# Minibinder variants against a Tumebacillus NIPSNAP domain-containing protein

The target is a NIPSNAP domain-containing protein from Tumebacillus.

Target sequence: MAVRGFFEYRIEDGKREDYIQLIAKLRAKRTQAGLENYSVSESIDQKNLVVETFLAPSMEEYRDVEAKLLKDPETVELLQTLDTYIVGGLARKRSGFLPN

Starting binder: MIDEILSKLDKSQIKEIRLIVSKDEEGNLKLNIIVLLEDEDGEESRAAFPLDVTKEKLKEILDEFEESGEYKVNGIGDIKKAKQ

Predicted structure:
């Protein structure tokens, strides 16, 4: 059963250009690992608010993708850097999944 | 339209809806309908329904949320300011 996931977070002022470069690399990693229809979009009504959305073929497949990414040192480094670009760090990133 | 979008959810569990309008890198306008859910045990979860929209369709959806009054909806005021 396909699932739709999302991430939502606010980017620190002064980090937007760095974030744009970083998220392009992270998007490539996630797409290569198997996430589909990956979208990164920025809110027009709330400053620096970003929404990422994506599809996975199943929740099980999503967990497999996540596990693969966490074994990739380059991805881990990207996530550690992203932590410094997000207001409140990765702990303040909101996320959720809806079974299709 | 709202009922169709939310049809996969147990509507009795919907606590709050947040509306976020965004643009992707290609400039495509999206309405992100983010739903906060709470089950019988008080456990919270979130679901997102990203919709590709035109400005006209966005207005229709915002109007429907305002007219319904059925849900606690946040974000409409901010979206209307940004459209101006």
């Amino acid at each position: 059963m396909a699932v739709r996931g999302f991430f939502e977070y606010r980017i620190e002022d002064g980090k937007r250009e760095d974030y744009i470069q970083l998220i392009a690399k992270l998007r490539a990693k996630r797409t290569q690992a198997g996430l589909e229809n990956y979208s990164v979009s920025e809110s027009i009504d709330q400053k620096n608010l970003v929404v990422e959305t994506f599809l996975a073929p199943s929740m099980e497949e999503y967990r497999d993708v996540e596990a693969k990414l966490l074994k990739d040192p380059e991805t881990v480094e990207l996530l550690q850097t992203l932590d410094t670009y997000i207001v409140g760090g990765l702990a303040r990133k909101r996320s959720g999944f809806l079974p299709n | 339209m709202i009922d169709e979008i939310l049809s996969k959810l147990d509507k009795s569990q919907i606590k709050e809806i947040r509306l976020i309008v965004s643009k992707d890198e290609e400039g495509n306008l999206k309405l992100n309908i983010i739903v906060l859910l709470e089950d019988e045990d008080g456990e919270e979860s979130r679901a997102a329904f990203p919709l590709d929209v035109t400005k006209e369709k966005l207005k229709e959806i915002l109007d429907e949320f305002e007219e319904s009054g059925e849900y606690k909806v946040n974000g409409i005021g901010d979206i209307k300011k940004a459209k101006q």

All structures and effects on binding described here are computed predictions, not laboratory measurements.

Trial 1. R18W replaces an arginine on the binder's first strand that forms a salt bridge with target E8 but lies near the like-charged target R94. Predicted affinity decreases relative to the starting design, which remains the baseline. The variant cannot be placed reliably; perhaps a bulky ring suits this charged patch poorly.

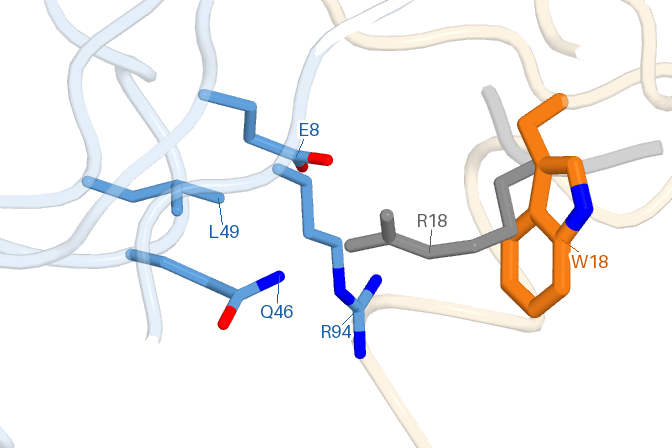
R18W, with the old side chain in gray, the new one in orange, and target E8, Q46, L49 and R94 in blue. Throughout, dashed lines are the polar contacts of just the one model drawn; the text goes by what most predictions agree on, which may be fewer bonds.

Trial 2. K30A shortens a second-strand lysine that only grazes target S39 and S41. The mutation lowers predicted affinity and is dropped. The binding mode becomes uncertain, and the lysine's faint contacts do not explain the loss.

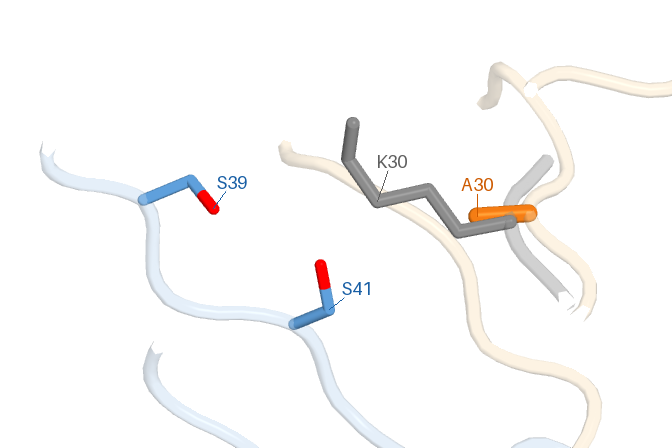
K30A with target S39 and S41.

Trial 3. L19H and V21M alter the first strand, where L19 brushes target D45, while V21 rests against target I44 and hydrogen-bonds through its backbone to target S43 and I44. Predicted affinity decreases. No dependable complex emerges, and either mutation might disturb the pairing of this strand with the target.

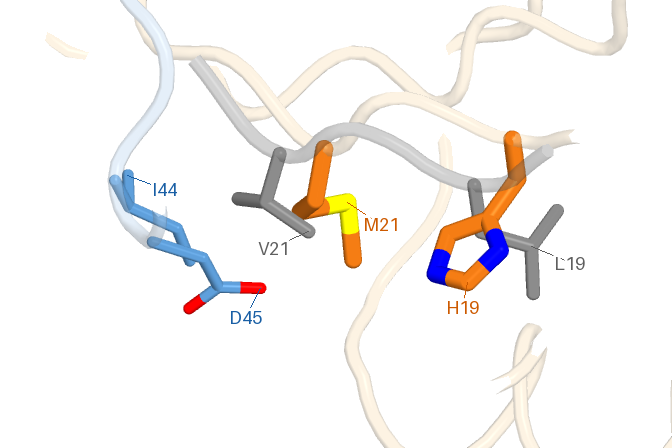
L19H and V21M with target I44 and D45.

Trial 4. F49I exchanges a third-strand phenylalanine, which lies against target L98, for a smaller hydrophobic residue. Predicted affinity increases greatly, and this becomes the baseline. I49 touches the same leucine, so the gain may reflect a better fit or the preference of β-branched residues for strands.

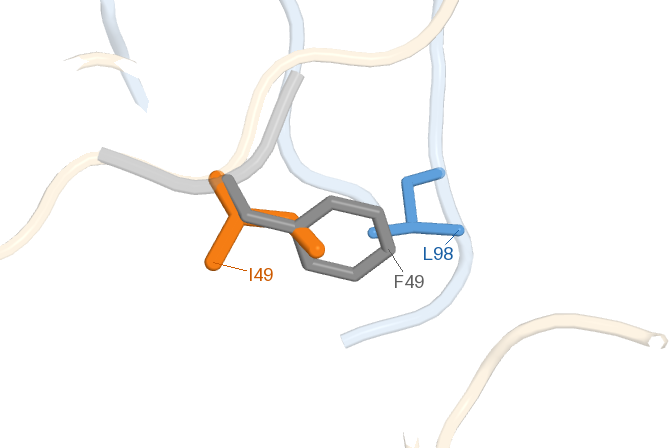
F49I with target L98.

Trial 5. R18D reverses the charge facing target E8 and R94, and N32F replaces a second-strand asparagine touching target V51. There is a large decrease in predicted affinity. D18 pairs with target R94, and F32 spreads over target S41, V51 and T53, but binder K8 loses its contacts with target N100, and binder S22 its hydrogen bond to target S41. The new contacts may come at the price of shifting the binder.

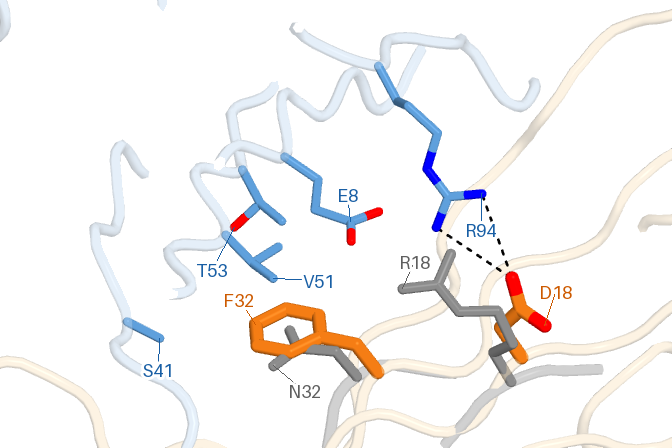
R18D and N32F with target E8, S41, V51, T53 and R94.

Trial 6. R18K keeps a positive charge near target E8 and R94, while N32Y puts a ring where asparagine meets target V51. Predicted affinity falls steeply. The docking is unresolved, but this trial and the previous one share an aromatic residue at position 32, which suggests crowding there.

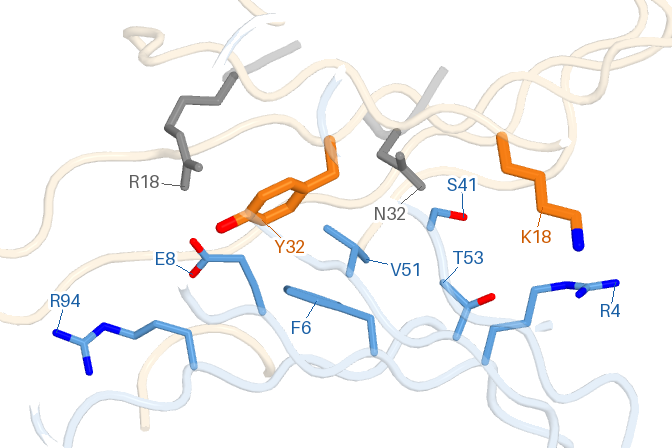
R18K and N32Y with target residues including E8, V51 and R94.

Trial 7. R18N removes the charge beside target E8 and R94, and V21A trims the valine lying on target I44. Predicted affinity increases, and both mutations join the baseline. N18 has no stable target contact, A21 keeps its backbone hydrogen bond and packing with I44, and binder I20 now reaches E8. The salt bridge appears dispensable, perhaps because repulsion from R94 offset it, though neither mutation can be credited alone.

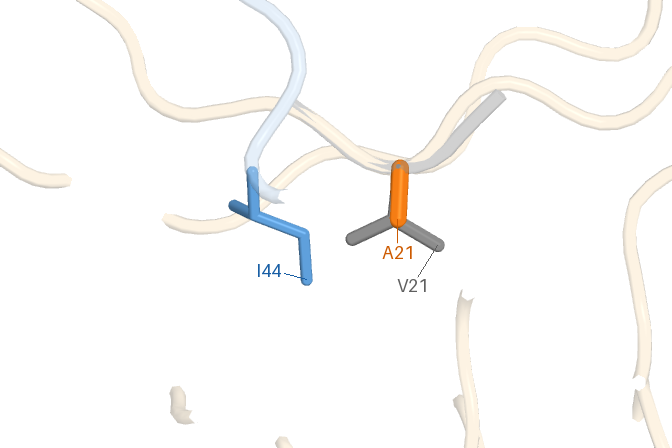
V21A with target I44.

Trial 8. N32Y, now by itself, replaces the asparagine next to target V51. The result is a sharp drop in predicted affinity. With no trustworthy placement the cause is unclear, but tyrosine alone is enough to do the damage, consistent with limited room against the target's sheet.

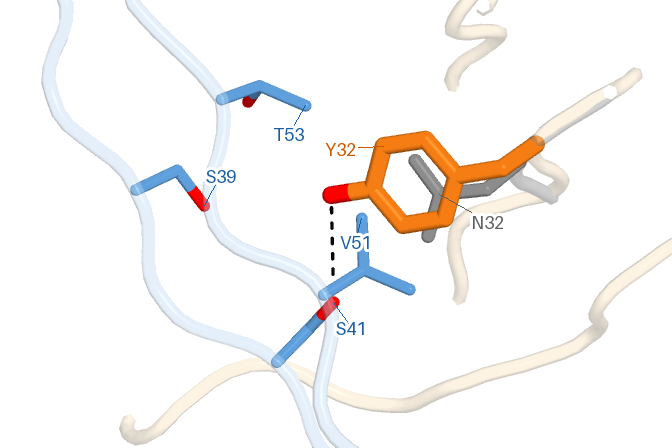
N32Y with target S39, S41, V51 and T53.

Trial 9. R46K changes a third-strand arginine lying against target F6 and R94, and A82G removes a third-helix methyl group touching target I44 and D45. Predicted affinity decreases markedly. K46 keeps F6 and stays near the charge of R94 without packing against it, G82 only skims I44, and binder I20 loses target E8. Thinner packing or a helix loosened by glycine could be responsible.

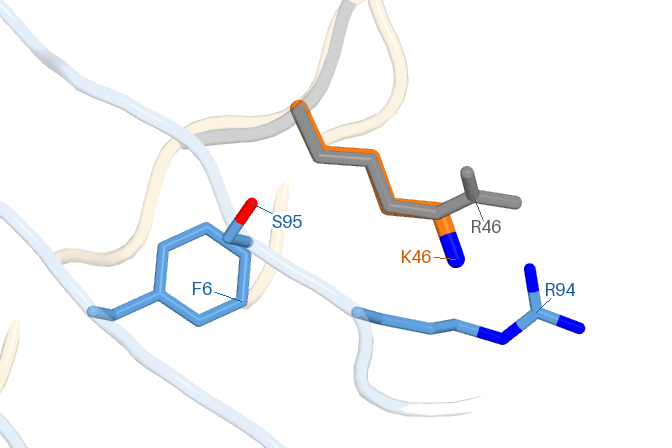
R46K with target F6, R94 and S95.

Trial 10. I34K introduces a charge on the second strand, where isoleucine contacts target F6. This greatly reduces predicted affinity. The binder finds no well-defined position, plausibly because burying lysine at a hydrophobic contact is costly.

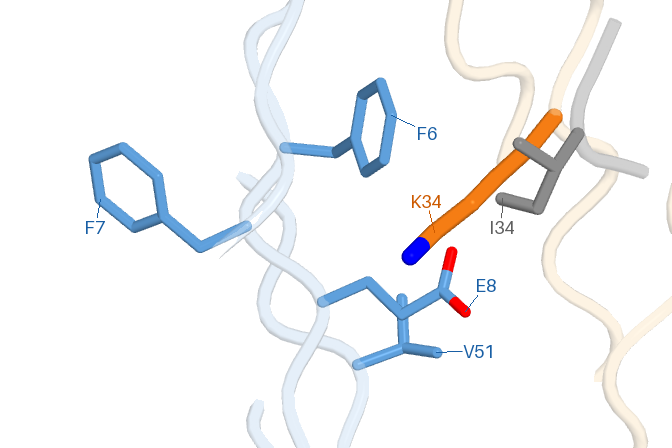
I34K superimposed on the baseline's pose, with target F6, F7, E8 and V51.

Trial 11. I34V takes one carbon from the same isoleucine against target F6. Predicted affinity again decreases sharply. V34 still touches F6, and binder R46 even gains a backbone hydrogen bond to target F97, so the contacts offer little explanation. Taken with the lysine result, this suggests that both isoleucine's size and its hydrophobicity matter.

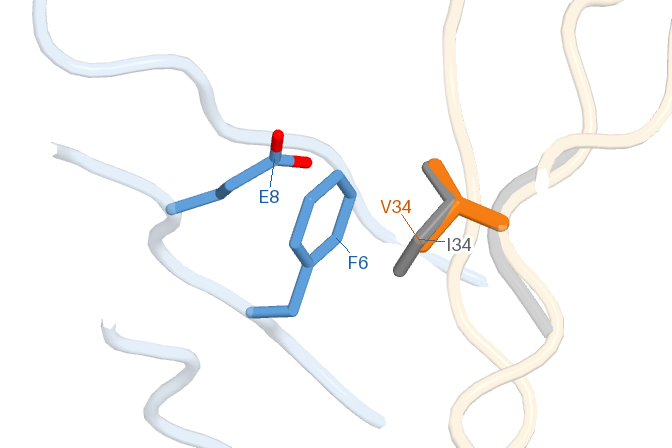
I34V with target F6 and E8.

Trial 12. L29I reshapes a second-strand residue in marginal contact with target I44, and A47L enlarges a third-strand alanine against target L98. A large fall in predicted affinity follows. The modelled arrangement is too uncertain to read; leucine may overfill the space beside L98, but the two effects cannot be separated.

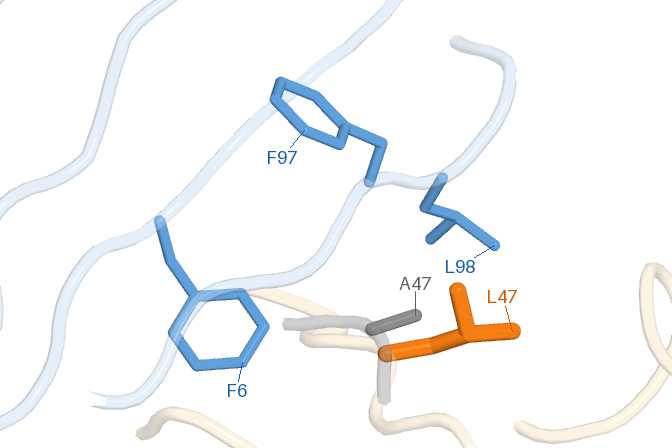
A47L with target F6, F97 and L98.

Trial 13. A82I adds bulk where the binder's third helix meets target I44 and D45. Predicted affinity goes down. Isoleucine reaches only the same partners, so its extra hydrophobic volume may be awkward beside the aspartate.

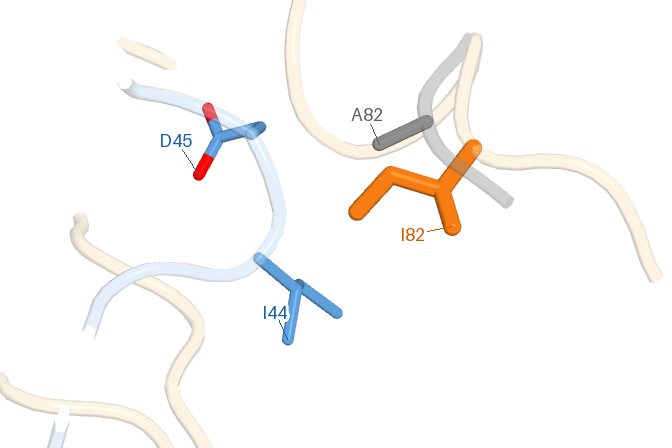
A82I with target I44 and D45.

Trial 14. A21S and K23M change first-strand residues that both touch target I44 and pair their backbones with target I44 and E42, respectively. Together they decrease predicted affinity substantially. Those contacts survive, and new hydrogen bonds include those from S21 to target S43 and D45, but binder I20 loses target E8 and binder A82 loses D45. The added polar bonds may not repay the cost of displacing water and disturbing the packing.

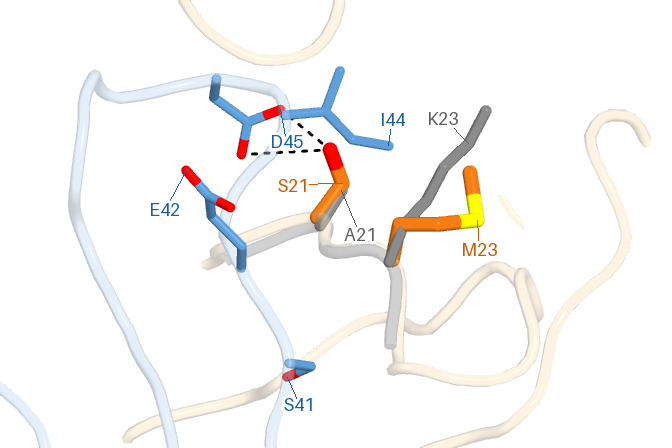
A21S and K23M with target S41, E42, I44 and D45.

Trial 15. L9V shortens a loop residue on target L98, and S22A removes the hydroxyl from a serine that hydrogen-bonds to target S41 and sits against it and target E42. Predicted affinity rises, and the pair enters the baseline. V9 and A22 keep their packing partners, while the hydrogen bond disappears. That bond was probably worth little, although the gain could come from either mutation.

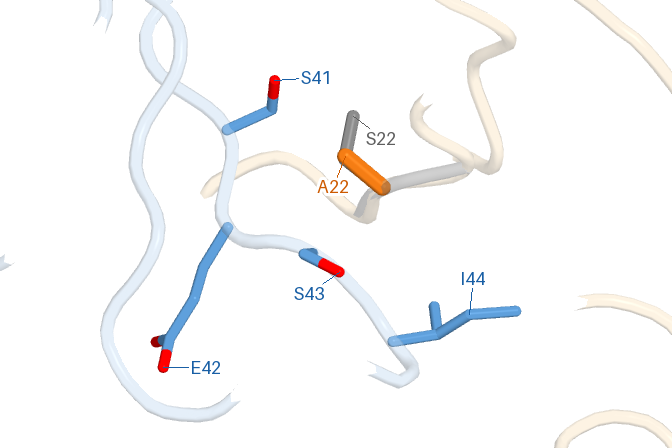
S22A with target S41, E42, S43 and I44.

Trial 16. I20H replaces a first-strand isoleucine nestled among target E8, S43, L49 and V51. Predicted affinity drops far below the baseline. H20 retains only L49; elsewhere, changes include binder A22 losing target E42 and binder E25 pairing with target V40. A flat, polar ring presumably fills this site poorly and lets the binder shift.

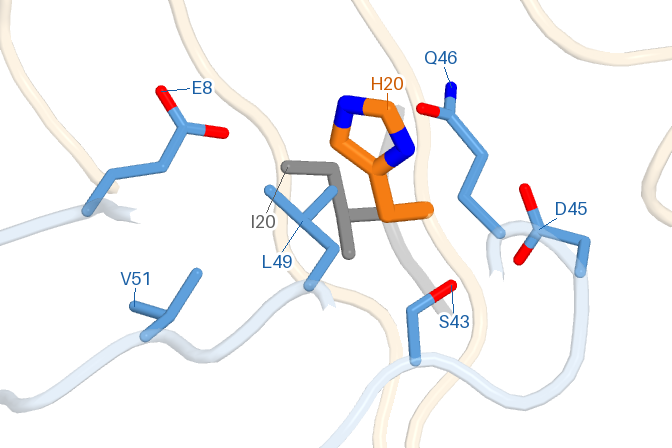
I20H with target residues including E8, S43, L49 and V51.

Trial 17. R46Y replaces the arginine against target F6 and R94, and I79Y a third-helix residue that lightly touches target I44 and D45. Predicted affinity decreases. Y46 keeps both partners without the charge repulsion, and Y79 contacts I44 and makes a backbone hydrogen bond to D45. However, binder I49 leaves target L98, which may outweigh these additions.

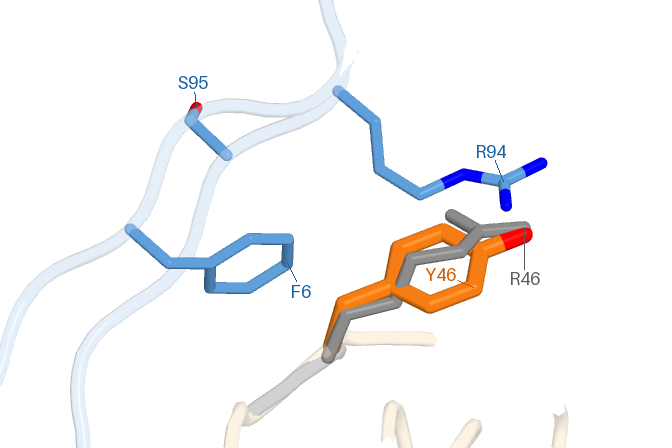
R46Y with target F6, R94 and S95.

Trial 18. V35I changes a second-strand residue with no persistent target contact, and P50S a third-strand proline resting on target R4 and T53. Predicted affinity declines. I35 remains outside the interface, S50 holds only T53, and binder I20 loses target E8. Reduced packing is a plausible cause, despite a new hydrogen bond from binder N32 to target S41, though I35 could also affect the fold.

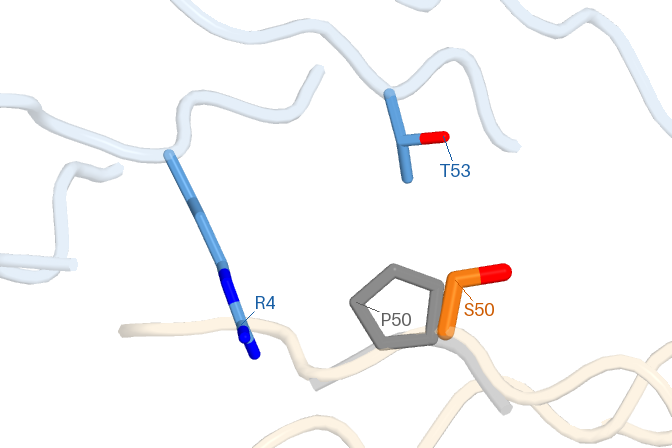
P50S with target R4 and T53.

The best design is the baseline from trial 15, carrying L9V, R18N, V21A, S22A and F49I. Its predicted affinity is much higher than the starting binder's, and its interface is modelled with confidence.

Final binder: MIDEILSKVDKSQIKEINLIAAKDEEGNLKLNIIVLLEDEDGEESRAAIPLDVTKEKLKEILDEFEESGEYKVNGIGDIKKAKQ

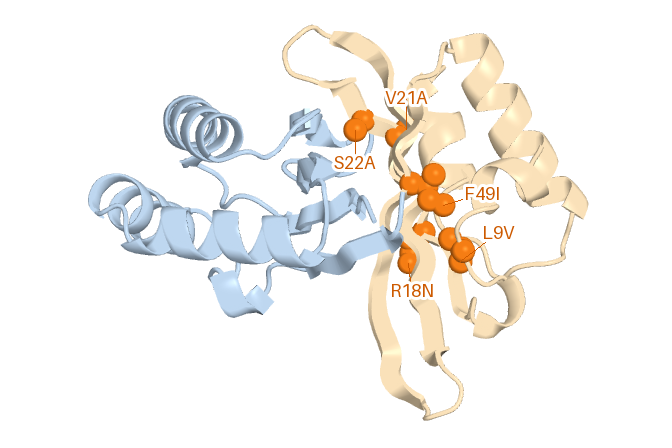
The final complex, with the target in pale blue, the binder in pale orange, and side chains that differ from the start as orange spheres.

The predictions favor a binder that pairs a strand with the target's backbone and surrounds it with closely fitted side chains. Binder positions 21 and 23 supply the backbone hydrogen bonds to target I44 and E42. Alanine suits positions 21 and 22, and a neutral asparagine suits 18, although each arrived with another mutation. The clearest side-chain preferences are for isoleucine: at 20 against target L49 and V51, at 34 against target F6, and at 49 against target L98.

Around these, the favored design places binder K8, V9 and A47 on target L98, binder R46 and A48 on target F6, and binder P50 on target R4 and T53, while binder E25 forms a salt bridge with target R27. It also keeps lysine at 30, for reasons the contacts leave open.

The predictions argue against aromatic rings at binder positions 18 and 32, histidine at 20, a charged or shorter residue at 34, and added bulk at 82. Extra hydrogen bonds and salt bridges are a poor guide here, since several variants gain them and still lose predicted affinity.